A leucine in a helix marked the binding site on the target, an AtuA-like ferredoxin-fold domain-containing protein from Actinomycetota. In the starting nanobody complex, all three binder CDRs touched it.

Target sequence: MDSVAPTGEVNVVPAAGPDADRPDGETTAVPIGRVVGARSGDKGGNANLGVFARTPAGWAWLDWFLTTDRLRTLLPEAADLKVDRYRLPNLMSLNFVIHGILQEGVAASTRQDGQAKGLGEWLRSRVVDVPVELLG

Starting nanobody: QVQLQESGGGLVQAGGSLRLSCAASGYTDSIEAVGWYRQAPGKEREFVAAIRWDGDTLYADSVKGRFTISRDNAKNTVYLQMNSLKPEDTAVYYCAAYRLDGTFRLYWGQGTQVTVSS

Backbone model:
């Protein structure tokens, strides 16, 4: 689902992000957290998950790589949930809202403590094919 | 709500320096990033620099090497040190905050004028 502009906000200004080529060379299987940071929290029954690159090339890769379908694959508890994806290019960041992940049947499972605080660390631990160029 | 107040703008000669401040108040616990934007007359507002909650920084190409963004968590204040100023840096500078709360709104300050004379 494409993001829509929020209503009632004080100011909305389109913001350009860095312009860099997406790495297209050799990849290696490592935790995605080697090249992105993540921060998560909860609001109501939903999780908010921010994922951010640390370099312009990393952002170009992240923005291409981490679709909602990919996220559902990497976080199986979200496989059947509504996921909204928002791009914040000027911060080299994606923000996801995962609806209903904290509902009683889902949130009571093994991942937490009953909260979404560990979700970012869980995402960062997932092994994916990361361009060697981004690993330094 | 988050309230942002910019200060530190003014008139300076080319080659000079200014330090802008952005003081944040209100509900600041979940601020993910604070950034600086600028708007020259007749132009769209453009990104200048940002600092994330973990200290990572981002810069527009036009200011890399000349501007430095930093943060003082004890004062809830973000600074933009602007060195080697050029007339094309003349603009109203705005700070903006992004919160991790799913609304995706930027919270804006009122702006501070920076004028660089040749």
């Amino acid at each position: 689902m494409d993001s829509v502009a929020p209503t009632g906000e004080v100011n909305v200004v389109p913001a350009a992000g860095p312009d860099a080529d997406r790495p297209d060379g050799e990849t290696t299987a490592v935790p995605i957290g080697r090249v992105v940071g993540a921060r998560s929290g909860d609001k109501g029954g939903n999780a908010n998950l921010g994922v951010f690159a640390r370099t312009p090339a990393g952002w170009a890769w992240l923005d291409w790589f981490l679709t909602t379908d990919r996220l559902r694959t990497l976080l199986p508890e979200a496989a059947d949930l509504k996921v909204d994806r928002y791009r914040l290019p000027n911060l080299m960041s994606l923000n996801f809202v995962i609806h209903g992940i904290l509902q009683e049947g889902v949130a009571a499972s093994t991942r937490q403590d009953g909260q979404a605080k560990g979700l970012g660390e869980w995402l960062r631990s997932r092994v994916v094919d990361v361009p060697v160029e981004l690993l330094g | 709500q988050v309230q942002l107040q910019e200060s530190g703008g003014g008139l300076v000669q080319a080659g000079g320096s200014l330090r802008l401040s952005c003081a944040a108040s209100g509900y600041t616990d979940s601020i993910e990033a604070v950034g600086w934007y600028r708007q020259a007359p007749g132009k769209e507002r453009e990104f200048v620099a940002a600092i994330r909650w973990d200290g990572d920084t981002l810069y527009a190409d036009s200011v890399k090497g000349r501007f430095t963004i930093s943060r003082d968590n004890a004062k809830n204040t973000v600074y933009l040190q602007m060195n080697s100023l050029k007339p094309e840096d003349t603009a109203v500078y705005y700070c903006a905050a992004y919160r991790l709360d799913g609304t995706f709104r930027l919270y804006w300050g009122q702006g501070t004028q920076v004028t660089v004379s040749s």

All structures and binding outcomes were computed, and none rested on measured affinity. That leucine was target Leu91, with numbering sequential along each chain rather than by an antibody scheme. Each mutant was made from, and compared with, the best design so far, called the parent.

## Mutant 1: position 52

The CDR2 change p.Arg52Leu was predicted to be deleterious. The arginine had rested against target Phe52 and hydrogen-bonded to the backbone of target Ala53 and Leu91. Leucine cannot donate those bonds, which may explain why the mutant could not be docked reliably.

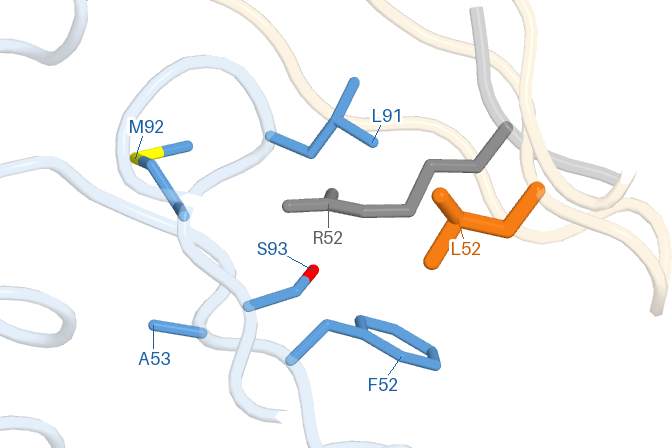
Binder p.Arg52Leu near target Phe52, Ala53 and Leu91, with the old side chain gray, the new one orange and target residues blue. These views use one predicted model apiece and draw its polar contacts as dashes; the text goes by what most predictions agree on, which may be fewer bonds.

## Mutant 2: position 53

For p.Trp53Ser, also in CDR2, the predicted effect was deleterious. The indole had lain against target Arg39, and with serine the binding mode became uncertain. This particular parent may have relied on that broad aromatic contact.

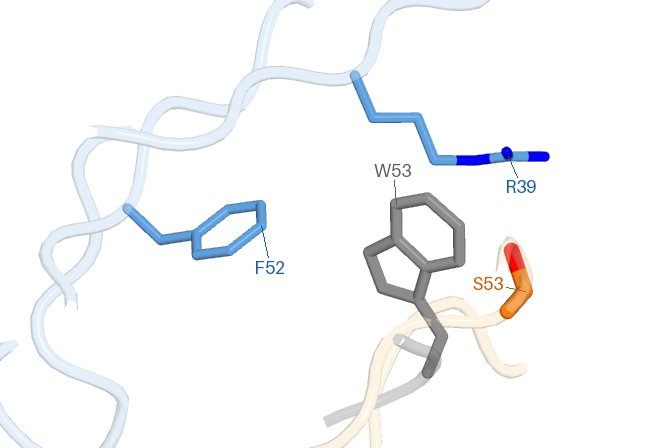
Binder p.Trp53Ser with target Arg39 and Phe52.

## Mutant 3: positions 33 and 52

Together, p.Ala33Asp and p.Arg52Ile were predicted to be deleterious. No dependable pose emerged. Isoleucine could not supply the arginine's hydrogen bonds, and aspartate put a charge where the CDR1 alanine had touched hydrophobic target Leu91. Either could have been responsible.

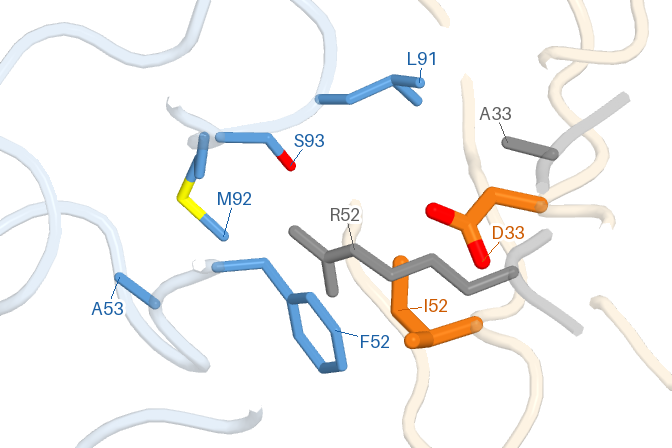
Binder p.Ala33Asp and p.Arg52Ile with target Phe52, Ala53 and Leu91.

## Mutant 4: positions 56 and 102

The pair p.Asp56Leu and p.Gly102Asn was predicted to be strongly beneficial and was carried forward. In CDR2, a salt bridge to target Arg54 gave way to leucine packing against target Arg54 and Met92. In CDR3, where glycine had made only faint contact, Asn102 formed a backbone hydrogen bond with target Asn48. The binder repositioned, bringing its Trp53 onto target Phe52. Added nonpolar contact may have helped, but the two changes were not separated.

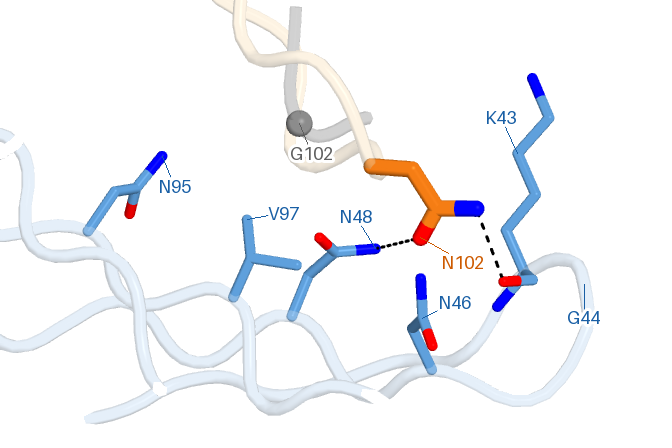
Binder p.Gly102Asn with target Lys43, Asn46, Asn48 and Val97.

## Mutant 5: position 106

A neutral effect was predicted for p.Leu106Ile in CDR3, so the parent was kept. Leucine had grazed target Pro6, whereas isoleucine packed against target Val12. The pose moved, and binder Ile31 lost a backbone hydrogen bond to target Arg39, perhaps offsetting the gain.

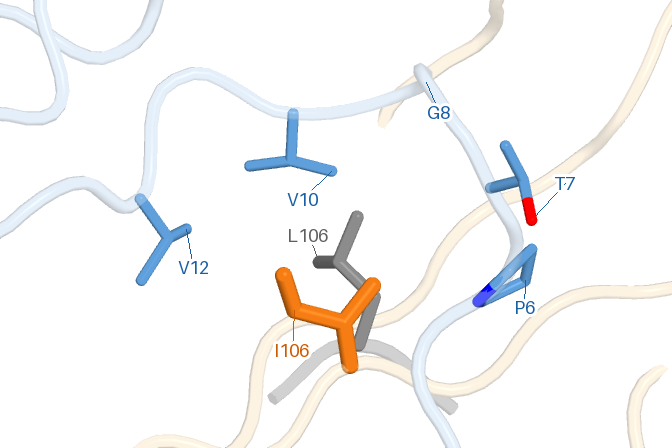
Binder p.Leu106Ile with target Pro6, Val10 and Val12.

## Mutant 6: positions 30 and 32

In CDR1, p.Ser30Ala with p.Glu32Arg was predicted to be strongly deleterious. The serine had only brushed target Arg39, but the glutamate had formed a salt bridge with it and contacted target Phe52. The mutant had no reliable placement. Repulsion between the arginines was a plausible cause, though it was not isolated.

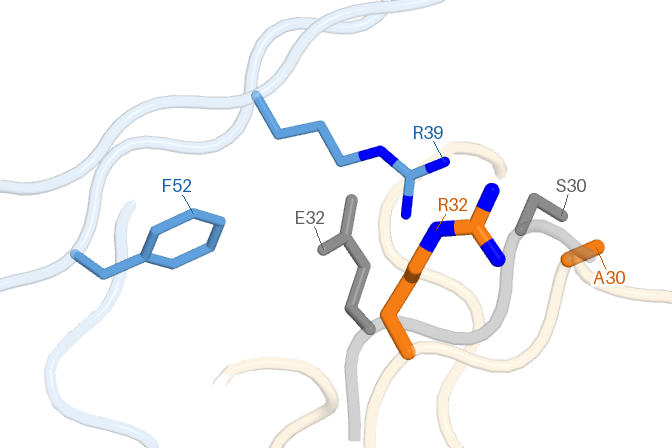
Binder p.Ser30Ala and p.Glu32Arg with target Arg39 and Phe52.

## Mutant 7: positions 52 and 101

Combining p.Arg52Gln and p.Asp101Gly gave a strongly deleterious prediction. The complex could not be modelled with confidence. Binder Asp101 had been marginal, near target Asn48 and Val97, so suspicion fell on the glutamine. Although polar, it may have been too short to reach the target backbone as arginine had.

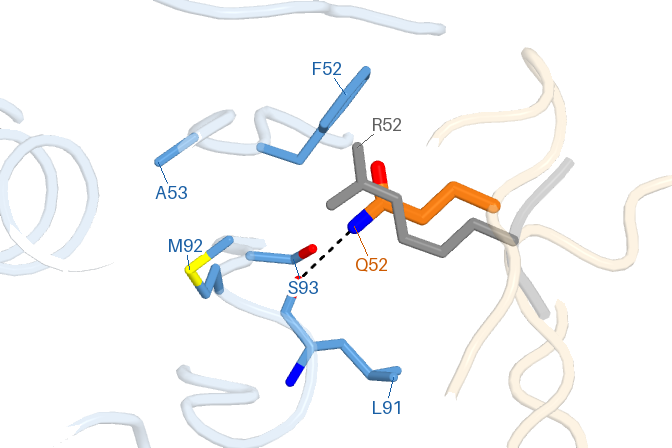
Binder p.Arg52Gln with target Phe52, Ala53 and Leu91.

## Mutant 8: positions 100 and 104

The CDR3 changes p.Leu100Tyr and p.Phe104Trp were predicted to be neutral and were not retained. Leucine had touched target Ser40 and Asn48; tyrosine spread across target Arg39, Ser40 and Gly41 and made a backbone hydrogen bond with target Asn48. Tryptophan left the phenylalanine's partners, target Leu88 and Asn95, for target Tyr86. The larger rings apparently traded contacts without net gain.

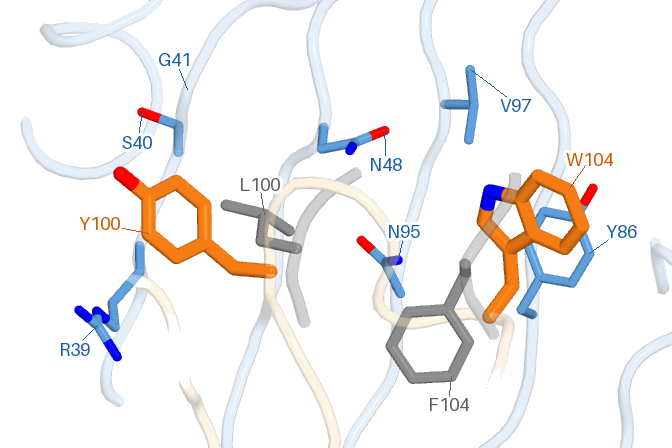
Binder p.Leu100Tyr and p.Phe104Trp with target Arg39, Ser40, Asn48 and Tyr86.

## Mutant 9: position 33

On its own, p.Ala33Gly was predicted to be neutral, leaving the parent in place. Removing the methyl group reduced packing against target Leu91 to a slight touch, suggesting that this contact contributed little.

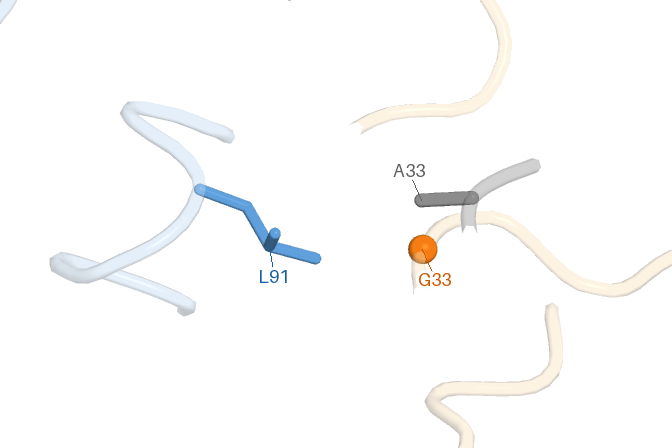
Binder p.Ala33Gly with target Leu91.

## Mutant 10: position 103

The CDR3 change p.Thr103Gly was predicted to be beneficial, and this mutant became the parent. Threonine had made no consistent contact, whereas glycine formed a backbone hydrogen bond with target Asn95. Binder Leu100 also regained packing against target Arg39. Glycine's flexibility probably let the loop settle closer to the target strand.

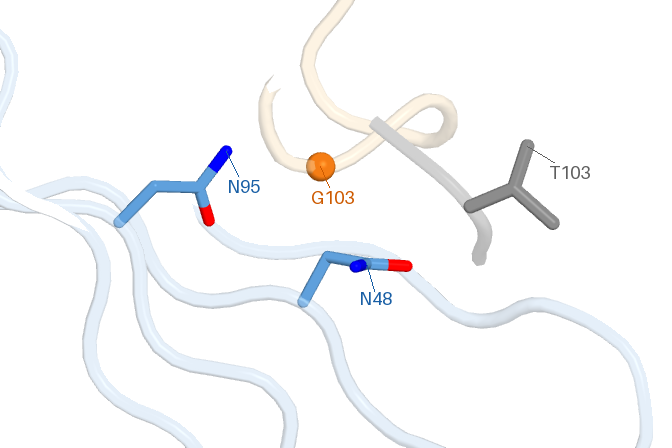
Binder p.Thr103Gly with target Asn48 and Asn95, the old binder overlaid on the new pose.

## Mutant 11: position 32

With p.Glu32Ile, the prediction was neutral and the parent stood. In this parent the glutamate's steady contact was with target Phe52, which isoleucine preserved despite a shift in pose. A negative charge therefore seemed dispensable here.

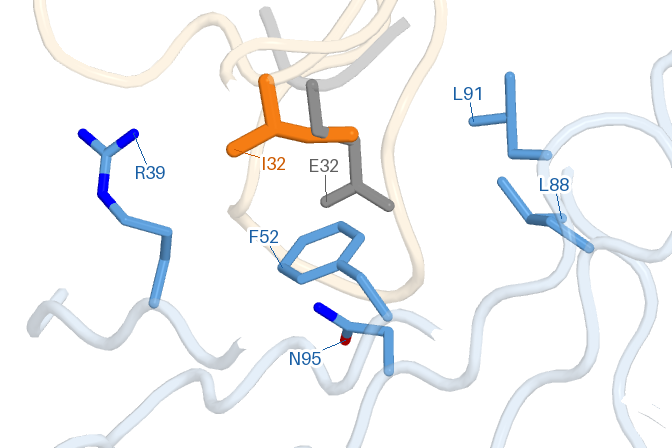
Binder p.Glu32Ile with target Arg39, Phe52 and Leu91.

## Mutant 12: positions 53, 99 and 104

As a set, p.Trp53Ser, p.Arg99Asp and p.Phe104Leu were predicted to be beneficial, and all were carried forward. Serine gave up the tryptophan's packing against target Arg39 and Phe52, and neither residue at binder position 99 engaged the target steadily. At binder position 104, contact moved from target Tyr86 to Leu88. Binder Leu100 left target Arg39, Ser40 and Asn48 for target Leu88 and Asn95, forming a backbone hydrogen bond with the latter. No single change could be credited, but the remodelled CDR3 may have made the tryptophan less necessary than in mutant 2.

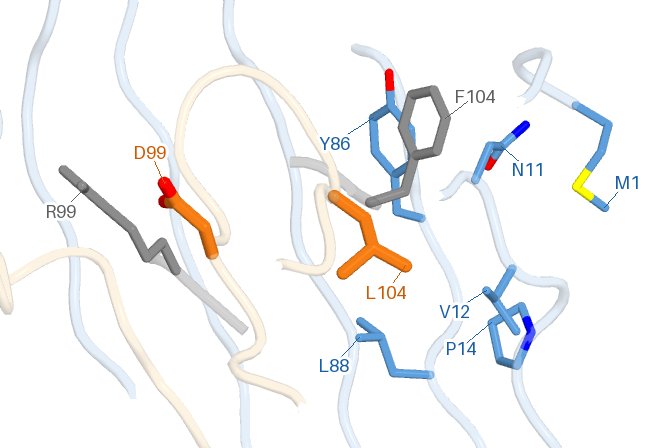
Binder p.Arg99Asp and p.Phe104Leu with target Val12, Tyr86 and Leu88.

## Mutant 13: positions 52 and 100

Predictions rated p.Arg52Trp with p.Leu100Ser strongly deleterious. No trustworthy pose was found. Tryptophan was unlikely to reproduce the arginine's bonds to the backbone of target Ala53 and Leu91, and serine was probably too small to cover target Leu88 as leucine had.

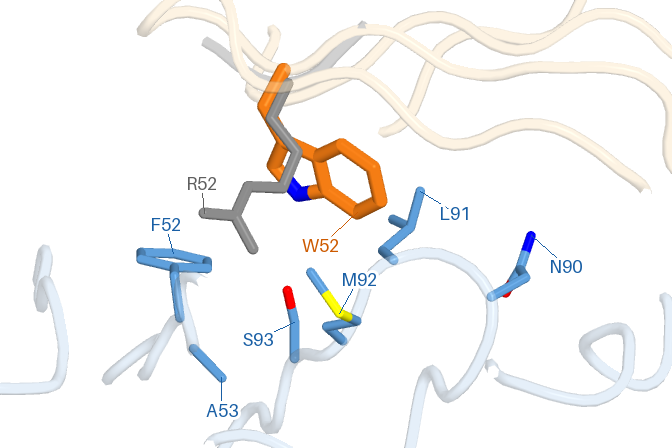
Binder p.Arg52Trp with target Phe52, Ala53 and Leu91, the mutant overlaid on the earlier design's pose.

## Mutant 14: positions 98 and 102

In CDR3, p.Tyr98Ser plus p.Asn102Phe was predicted to be markedly deleterious. Tyrosine had packed against target Leu88 and Leu91 and hydrogen-bonded to target Asn90; serine merely skimmed target Leu91. Phenylalanine turned the asparagine's weak contact with target Lys43 into packing, but the pose shifted and binder Leu100 lost its packing against target Leu88 and Asn95. Removal of the tyrosine seemed the likelier cause.

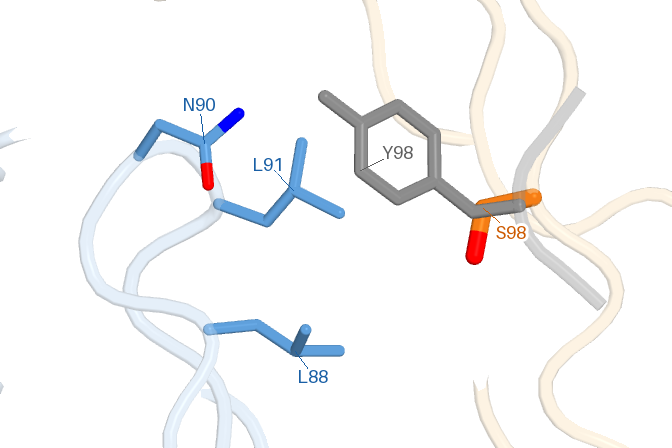
Binder p.Tyr98Ser with target Leu88, Asn90 and Leu91.

## Mutant 15: positions 58 and 98

A strongly deleterious effect was predicted for p.Leu58Phe with p.Tyr98Gly. In CDR2, phenylalanine kept the leucine's contacts with target Leu91 and Met92 and added target Asn90. Glycine retained none of the tyrosine's contacts, and in the altered pose binder Ala33 and Arg52 no longer packed against target Leu91. This again implicated the tyrosine, without isolating it.

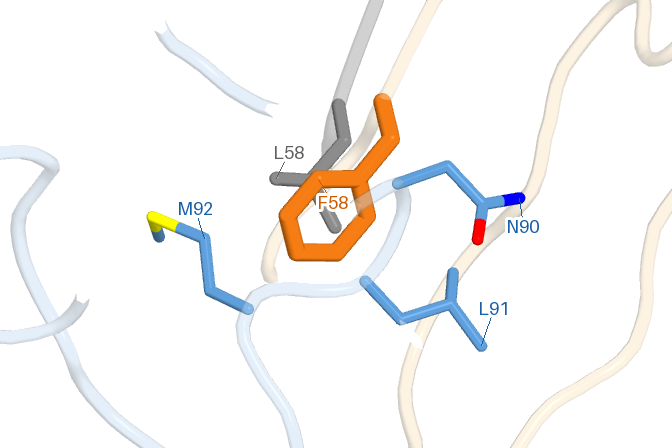
Binder p.Leu58Phe with target Asn90, Leu91 and Met92.

## Mutant 16: positions 56, 102 and 104

The combination of p.Leu56Glu, p.Asn102Gly and p.Leu104Phe was predicted to be severely deleterious. Where leucine had lain loosely, glutamate formed a salt bridge with target Arg54. Glycine remained peripheral, and phenylalanine added target Tyr86 to the existing contact with target Leu88. The pose shifted, but these contacts did not explain the decline.

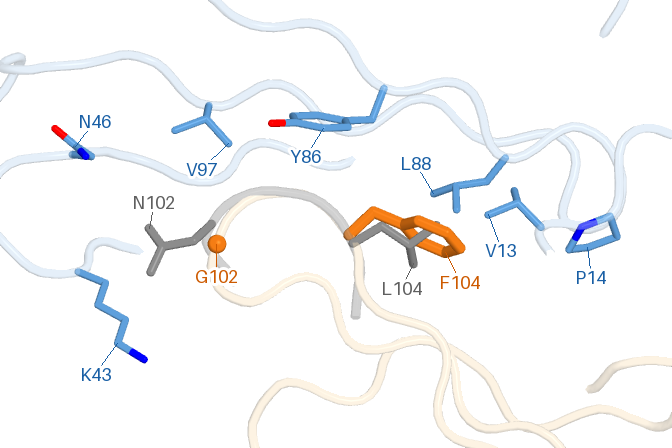
Binder p.Asn102Gly and p.Leu104Phe with target Lys43, Tyr86, Leu88 and Val97.

## Mutant 17: position 102

Alone, p.Asn102Gly was predicted to be neutral and was not adopted. Both residues only grazed target Tyr86 and Val97, and glycine shed faint contacts with target Lys43 and Asn46. This pointed to binder position 56, 104 or both in mutant 16, and hinted that p.Asp56Leu mattered more in mutant 4, albeit in a different parent.

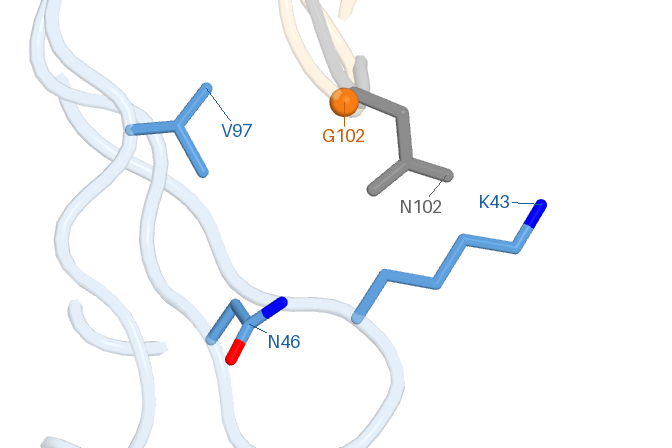
Binder p.Asn102Gly with target Lys43, Asn46 and Val97.

## Mutant 18: position 33

The prediction for p.Ala33Tyr was strongly deleterious. Like alanine, tyrosine contacted target Leu91, but the pose changed and binder Arg52 and Tyr98 stopped packing against that leucine. Binder Tyr98 also switched its hydrogen bond from target Asn90 to Asn95. Since glycine had been tolerated, the ring probably crowded out more useful neighbours.

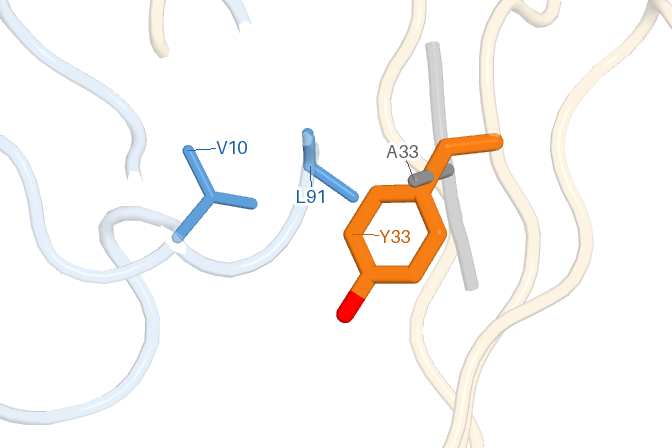
Binder p.Ala33Tyr with target Val10 and Leu91.

## Final design and site preferences

Mutant 12 was the best design overall, with a confidently modelled interface and a large predicted improvement over the start. It carried p.Trp53Ser, p.Asp56Leu, p.Arg99Asp, p.Gly102Asn, p.Thr103Gly and p.Phe104Leu.

Final nanobody: QVQLQESGGGLVQAGGSLRLSCAASGYTDSIEAVGWYRQAPGKEREFVAAIRSDGLTLYADSVKGRFTISRDNAKNTVYLQMNSLKPEDTAVYYCAAYDLDNGLRLYWGQGTQVTVSS

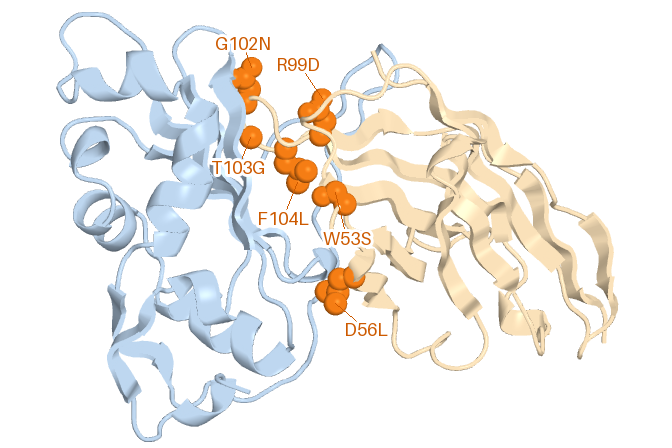
The final complex, with the target pale blue, the binder pale orange and side chains differing from the start as orange spheres.

The predictions favored a binder that enclosed target Leu91 with Arg52, Tyr98, Leu58 and a small residue at position 33. Arginine seemed to suit position 52 by combining packing with hydrogen bonds to the target backbone, and every mutant lacking it fared worse. Tyrosine at binder position 98 spanned target Leu88 and Leu91 while bonding to target Asn90. The favored CDR3 placed leucines at positions 100 and 104 against target Leu88, with glycine at 103 for a backbone hydrogen bond to target Asn95. Binder position 32 accepted glutamate or isoleucine, and positions 102 and 106 tolerated modest changes.

The predictions argued against replacing binder Arg52 or adding bulk at position 33. On evidence from combined changes only, they also disfavored shrinking binder Tyr98, placing a positive charge at position 32 near target Arg39, and choosing an acid over leucine at position 56, despite its salt bridge with target Arg54.